Biochemist: This site on a bacterial ribosome-associated protein combines a lysine- and arginine-rich loop, an acidic loop and exposed hydrophobic side chains. How does one antibody Fv satisfy such mixed chemistry?

The target is: MEAFIIEGEYIQLNQLLKALFWVGTGGEAMLRISQGEVQVNGVVTTVKRKKLYPGDTVSFNGQTILVQ

The starting antibody is: VH: EVQLVESGGGLVQPGGSLRLSCAASGFTLNNNEINWVRQAPGKGLEWVGEINSASGVLTTHYAESVKGRFTISRDDSKNSLYLQMNSLKTEDTAVYYCARMPIFRVGSTDPDELKAPWGQGTTVTVSS VL: DIVMTQTPLSLSVTPGQPASISCKSSQSLVDDAGKLDLNWVLQKPGQSPQRLIYEASNRDSGVPDRFSGSGSGTDFTLKISRVEAEDVGVYYCMQSYDDITFGQGTKLEIK

Computed backbone of the complex, before any changes:
């Protein structure tokens, strides 16, 4: 499973999707999250600014990333 | 001392534009969430938008009431961020604050890393 | 948006007496680390807002220990054990779980 290393305590979900190029823009990130297309730790979330900590997993379009 | 200072407020006609500045001192803007919050005369606090950088990723997000009219940007060489306000309406009349939401605070021994300062505010009046 | 509902909206207190302010959110504010993304902010007359409490119960540096916050999930309380004259102002709860929203504010006055 690939990992994304963060510098601070957390990264927001919308930021992570943009950083991984899983979405093209911040607006697309917000839309896809609000439509229930994103899972955090296997659970669908619609919280656009959801805080992701080391150990969290994010899944979108069949791809999964580990936050470290 | 961790500090935020707003400037650039003034009187402007409806449909006009104004740029507010928020100068940070005592910390760098990286790995921080900075919010713009406004307060109309005699009213409560209303969130306007955020600029957030974490792990080299910069994002902005806006309240629906200002989306498409307001833009938040930042200039790291001046350790400052800006609120560009276009197509101003009378209901945008308010005191505008910038405020820090610290990201690096759990387990910190530096008291300044836990601080969440608000600036003194800058007044925007939109009136014919 | 997460709706924050404060009660009461106005509170008049005799000095030395306790005060309690309630805040309810329209959804849970528990994040994945188990933290409550609820803050309390005070705006004293003629001043800019200042944060008092973060993560529902942690006092910011310099906040007197007569201020305490508590809560769970959707229900939060700010208590002042003995109100002093310097405590006057408007108290807001503020959620930072998603797009920031504020309660309507509670104006605290000395009787």
């Amino acid at each position: 499973m690939e990992a994304f290393i963060i510098e601070g305590e957390y990264i927001q979900l919308n930021q992570l999707l943009k950083a991984l190029f899983w979405v093209g823009t911040g607006g697309e990130a917000m839309l896809r999250i609000s439509q229930g297309e994103v899972q955090v730790n296997g659970v669908v979330t619609t919280v656009k600014r959801k805080k992701l900590y080391p150990g969290d997993t994010v899944s979108f379009n069949g791809q999964t990333i580990l936050v470290q | 001392e961790v500090q935020l200072v707003e400037s650039g407020g003034g009187l402007v006609q409806p449909g006009g534009s104004l740029r507010l500045s928020c100068a940070a001192s005592g910390f760098t803007l990286n790995n921080n969430e900075i919010n713009w919050v406004r307060q109309a005369p005699g009213k409560g606090l209303e969130w306007v938008g955020e600029i957030n950088s974490a792990s080299g990723v910069l994002t902005t997000h806006y309240a629906e009431s200002v989306k498409g009219r307001f833009t938040i940007s930042r200039d790291d060489s001046k350790n400052s961020l800006y609120l560009q306000m276009n197509s101003l309406k009378t209901e945008d009349t308010a005191v505008y604050y910038c405020a820090r939401m610290p990201i690096f605070r759990v387990g910190s021994t530096d008291p300044d890393e836990l601080k969440a300062p608000w600036g003194q505010g800058t007044t925007v009046t939109v009136s014919s | 948006d997460i709706v924050m509902t404060q009660t009461p909206l106005s509170l008049s207190v005799t000095p030395g007496q306790p005060a309690s302010i309630s805040c309810k959110s329209s959804q849970s504010l528990v994040d994945d680390a188990g933290k409550l993304d609820l803050n309390w902010v005070l705006q004293k007359p003629g001043q800019s807002p200042q944060r008092l409490i973060y993560e529902a119960s942690n006092r910011d540096s310099g906040v007197p220990d007569r201020f305490s916050g508590s809560g769970s999930g959707t229900d939060f309380t700010l208590k002042i054990s003995r109100v002093e004259a310097e405590d006057v102002g408007v108290y807001y709860c503020m959620q930072s779980y998603d797009d920031i929203t504020f309660g309507q504010g509670t104006k605290l006055e000395i009787k």

Structural biologist: The structures are predicted, and every outcome is computed from them, not measured. I call antibody residues heavy or light, numbered sequentially along each chain; all others belong to the target. Each design is compared with the baseline, the best so far.

Biochemist: What does heavy S55->K do in CDR-H2?

Structural biologist: It comes out about level in the prediction. Serine rests against I6 and hydrogen-bonds to the E7 backbone, while lysine rests against E7 and bonds to the I5 backbone. That looks like an even trade, and serine stays.

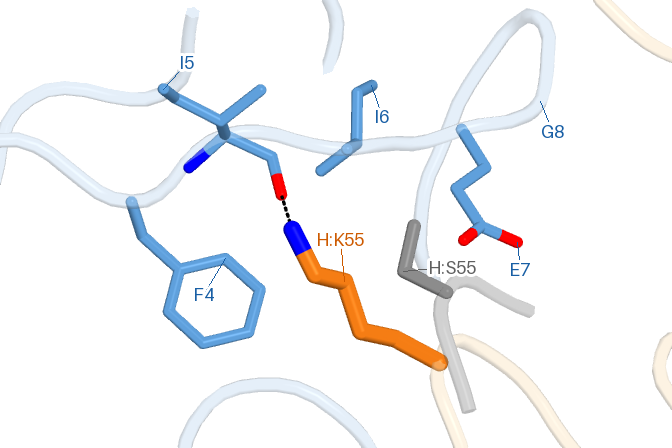
Heavy S55->K near target I5, I6 and E7, with the old side chain gray, the new one orange and target residues blue. Dashes in these pictures mark polar contacts in a single prediction; the text goes by what most predictions agree on, which may be fewer bonds.

Biochemist: And heavy V57->S, in the same loop?

Structural biologist: That design falls behind. Valine lies against Q15 and A19, with its backbone hydrogen-bonded to Q15. The serine version cannot be placed reliably, so lost nonpolar contact is only a plausible explanation.

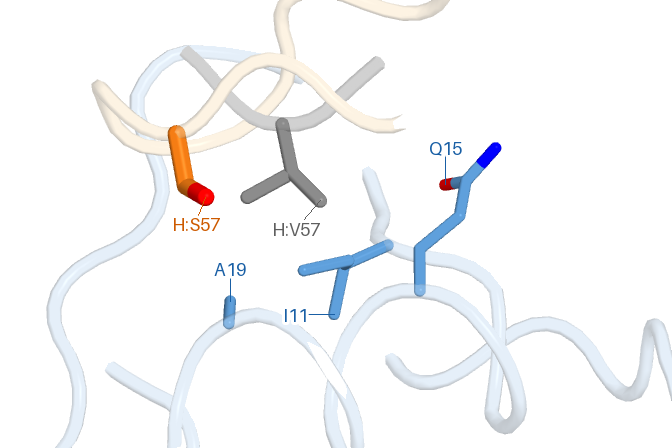
Heavy V57->S with target I11, Q15 and A19.

Biochemist: How does heavy F104->R fare in CDR-H3?

Structural biologist: It comes out ahead in the prediction and becomes the baseline. Phenylalanine only grazes G8 and E9. Arginine lies along E9, forming a salt bridge and a backbone-to-backbone hydrogen bond, while heavy V106 gains a backbone bond to E7. Complementary charge probably helps draw the two loops together.

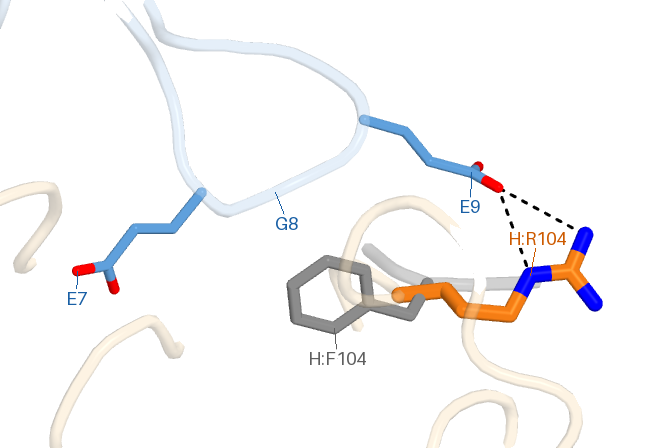
Heavy F104->R beside target E7, G8 and E9.

Biochemist: What about heavy D112->L, further along CDR-H3?

Structural biologist: The prediction hardly moves, so the baseline stands. Neither side chain keeps a contact with the target, which may be why exchanging charge for hydrocarbon matters so little.

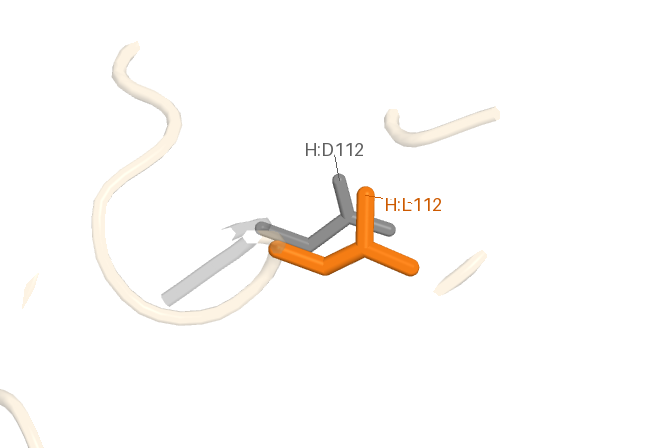
Heavy D112->L, with no target residue close enough to draw.

Biochemist: Suppose CDR-H2 takes heavy E50->Q?

Structural biologist: It is roughly a tie, and glutamate stays. The salt bridge to R49 becomes a hydrogen bond, and both side chains sit against that arginine. A neutral polar partner seems sufficient, perhaps because heavy E33 also pairs with R49.

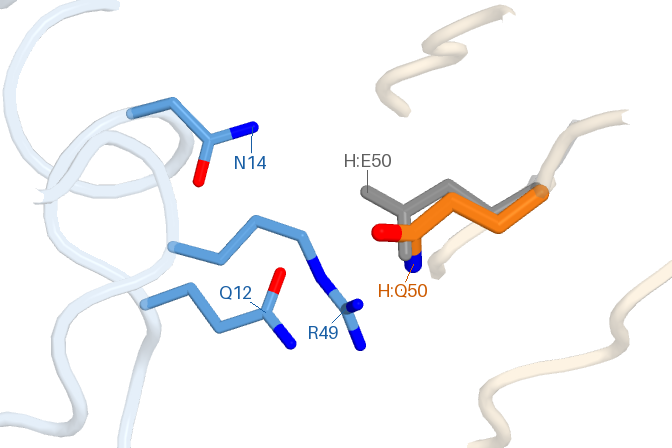
Heavy E50->Q with target Q12, N14 and R49.

Biochemist: What happens with heavy I103->E in CDR-H3?

Structural biologist: The prediction puts it behind. Isoleucine leans on Y10, whereas the glutamate design has no dependable placement. My inference is that a carboxylate makes a poor substitute for hydrocarbon here, especially near acidic E9.

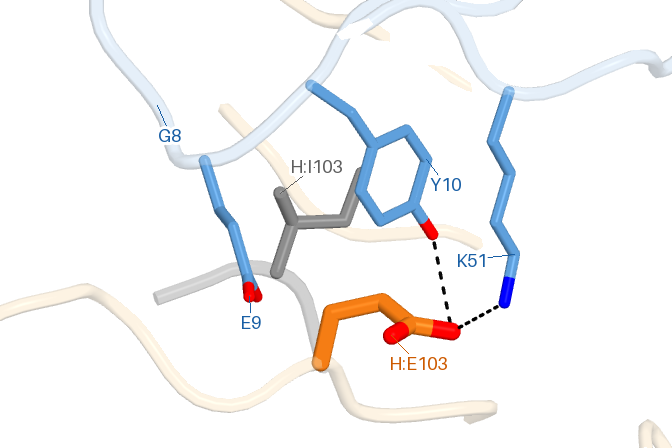
Heavy I103->E among target G8, E9, Y10 and K51.

Biochemist: And heavy R105->Y, two residues along?

Structural biologist: That comes out far behind. Arginine only brushes E7 and G8, and the tyrosine complex is too uncertain to interpret, so contacts don't explain the size of the loss. Positive charge near the acidic loop may matter even without a salt bridge.

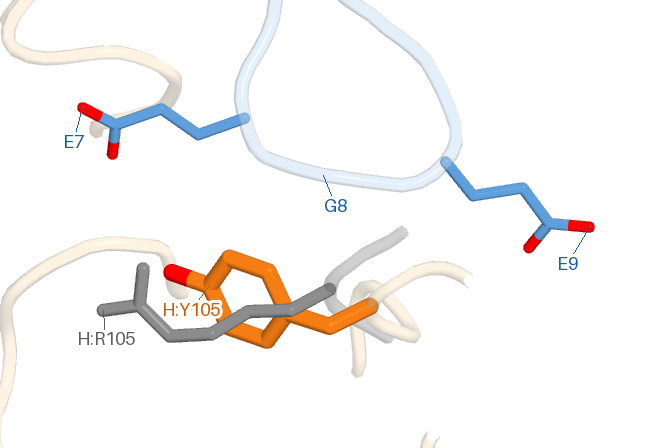
Heavy R105->Y near target E7, G8 and E9.

Biochemist: In CDR-L1, what does light D32->T do?

Structural biologist: This design moves ahead and is the new baseline. Aspartate forms a salt bridge with K50 but also sits near negatively charged D56. Threonine gives up the bridge and hydrogen-bonds to D56. Replacing repulsion with a hydrogen bond apparently outweighs the lost ion pair.

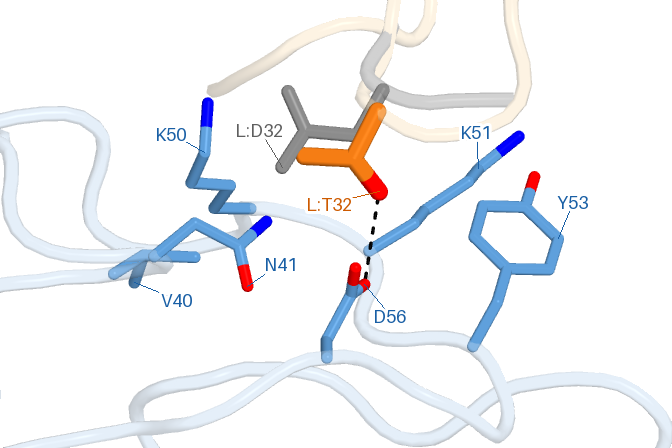
Light D32->T with target K50, Y53 and D56.

Biochemist: Where does heavy V106->R, in CDR-H3, land?

Structural biologist: Ahead in the prediction, so it is carried forward too. Valine touches G8 and shares a backbone hydrogen bond with E7. Arginine keeps both, extends across E7, E9 and P54, and bonds to the backbones of I6 and Q68. Heavy V57 also picks up a backbone bond to Q15. Broader coverage of the acidic loop may account for the gain.

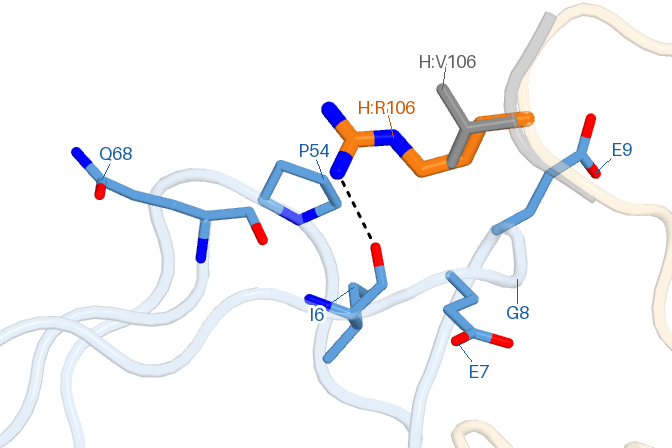
Heavy V106->R with target I6, E7, G8, E9, P54 and Q68.

Biochemist: How about heavy I103->V?

Structural biologist: It finishes about even, and isoleucine remains. Both contact G8 and Y10, though some CDR-H2 contacts rearrange. Taken with the glutamate result, this suggests that nonpolar character counts for more than exact size.

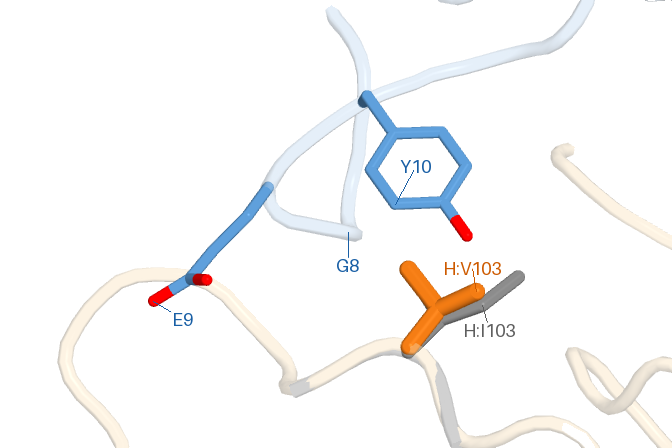
Heavy I103->V beside target G8, E9 and Y10.

Biochemist: What comes of heavy N52->H in CDR-H2?

Structural biologist: It trails the baseline. Asparagine nestles against Q15, hydrogen-bonding through both side chain and backbone. Histidine engages Q12 instead, and heavy S55 loses its bond to the E7 backbone. The larger ring may fit this polar spot poorly.

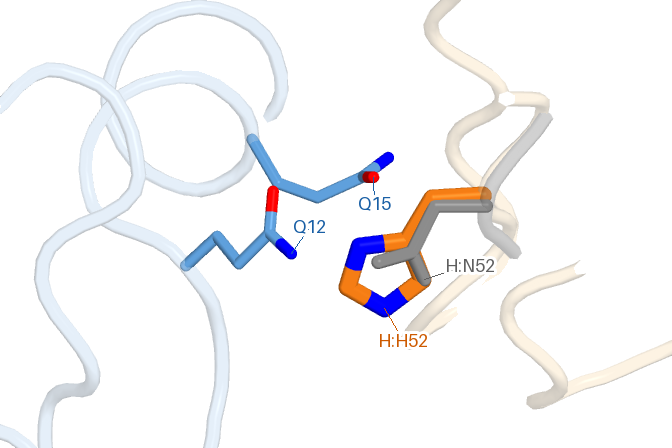
Heavy N52->H with target Q12 and Q15.

Biochemist: And light D98->W in CDR-L3?

Structural biologist: The prediction places it far behind. Aspartate touches V47 and hydrogen-bonds to the backbones of K48 and R49, while its own backbone bonds to R49. Tryptophan keeps only the V47 contact. Heavy E33 also loses its salt bridge to R49, although new heavy-chain bonds form to Y10 and Q12. The bulky indole seems to disrupt the network around R49.

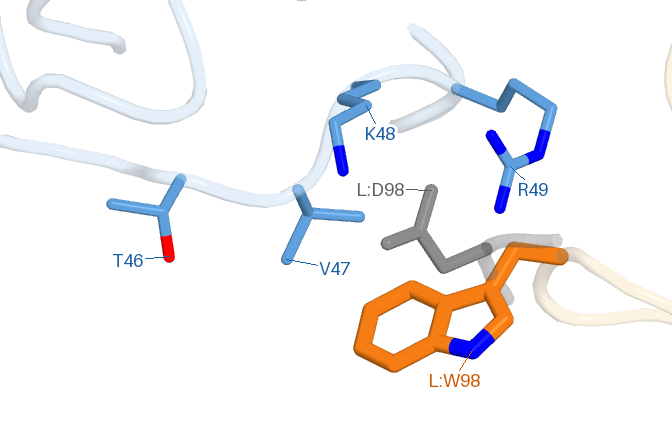
Light D98->W alongside target V47, K48 and R49.

Biochemist: What if the baseline takes heavy R106->I?

Structural biologist: The two come out about level, so arginine is retained. Isoleucine loses the bonds to I6 and Q68 and the P54 contact, but keeps the E7 backbone bond and still covers E7, G8 and E9. That suggests reaching further than valine matters more here than charge.

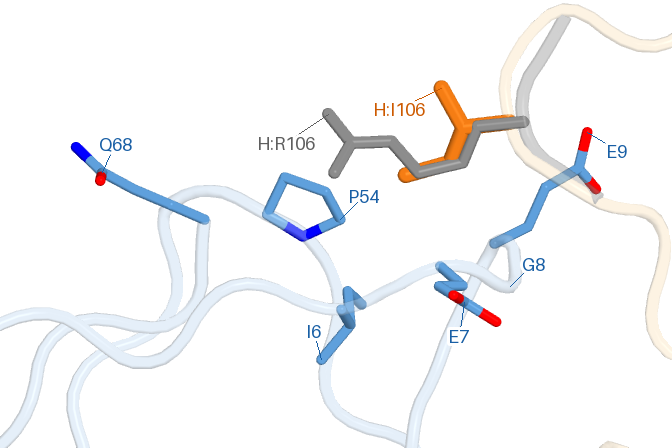
Heavy R106->I with target I6, E7, G8, E9, P54 and Q68.

Biochemist: How does heavy A54->N do in CDR-H2?

Structural biologist: There is little predicted change, and alanine stays. It skims Y10, I11 and Q15, whereas asparagine settles against I11 and bonds to the Y10 backbone. Other contacts appear, but heavy V57 loses its bond to Q15. The additions may only repay that loss and the cost of stripping water from the amide.

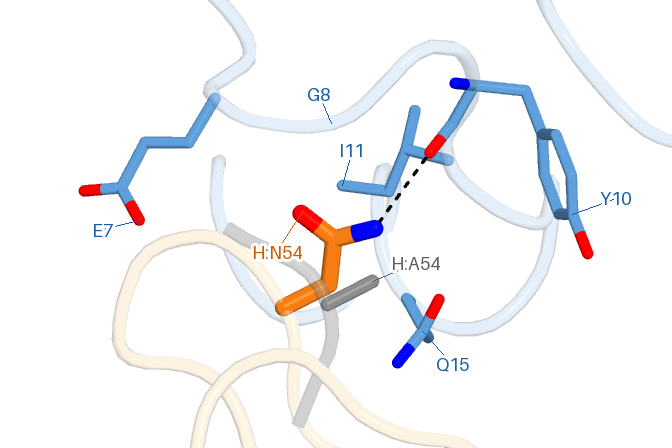
Heavy A54->N near target Y10, I11 and Q15.

Biochemist: What about heavy N52->R?

Structural biologist: This mutation leaves the design far behind. Like asparagine, arginine touches and hydrogen-bonds to Q15, and it also reaches Q12, so the contacts don't explain the drop. Since histidine loses ground as well, limited room is one possibility.

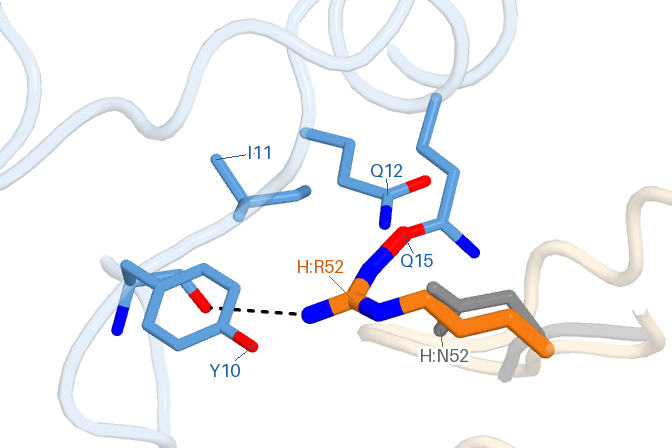
Heavy N52->R with target Y10, I11, Q12 and Q15.

Biochemist: And light K35->S in CDR-L1?

Structural biologist: It comes out behind in the prediction. Lysine makes glancing contact with E9 and Y53, while serine makes no lasting contact, and CDR-H2 exchanges some hydrogen bonds. Losing longer-range attraction to E9 could contribute, but the cause is unclear.

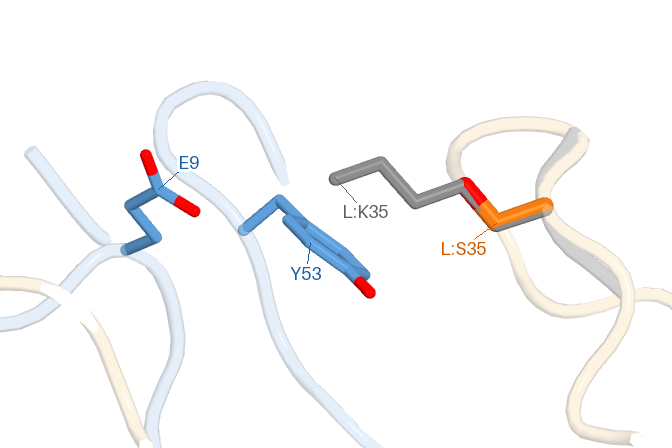
Light K35->S near target E9 and Y53.

Biochemist: Which design is best overall?

Structural biologist: The one carrying heavy F104->R + heavy V106->R + light D32->T. It comes out far ahead of the start in the prediction, with moderate confidence in the modelled interface.

Its sequence is: VH: EVQLVESGGGLVQPGGSLRLSCAASGFTLNNNEINWVRQAPGKGLEWVGEINSASGVLTTHYAESVKGRFTISRDDSKNSLYLQMNSLKTEDTAVYYCARMPIRRRGSTDPDELKAPWGQGTTVTVSS VL: DIVMTQTPLSLSVTPGQPASISCKSSQSLVDTAGKLDLNWVLQKPGQSPQRLIYEASNRDSGVPDRFSGSGSGTDFTLKISRVEAEDVGVYYCMQSYDDITFGQGTKLEIK

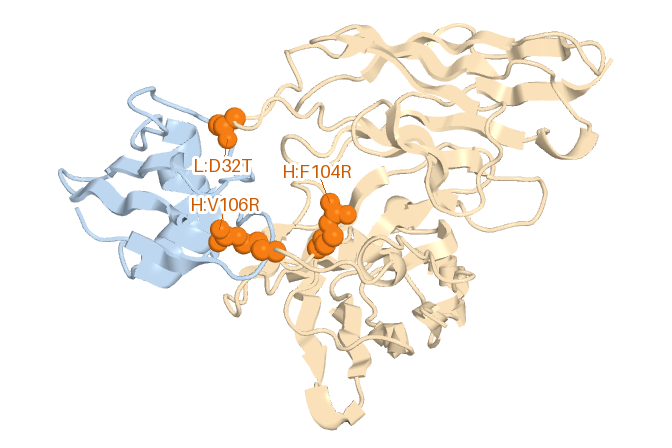
The whole final complex, with the target pale blue, the antibody pale orange and side chains that differ from the start as orange spheres.

Biochemist: So what does this target want from a binder?

Structural biologist: Along the acidic loop, the predictions favor arginine at heavy 104 and 105, a side chain spanning E7 to E9 at heavy 106, either arginine or isoleucine, and a branched hydrophobic residue at heavy 103 against Y10.

Around R49, they favor acidic or polar partners: light D98, heavy E33, and glutamate or glutamine at heavy 50. Near Q15, they prefer compact, polar heavy N52 and nonpolar heavy V57. In CDR-L1, they favor a neutral hydrogen-bonding residue at light 32, facing D56, and lysine at light 35.

They argue against bulk at heavy 52 or light 98, acids at heavy 103 or light 32, tyrosine at heavy 105, and serine at heavy 57 or light 35. A charged side chain appears to do best when it suits its neighbours on the target as well as its direct partner.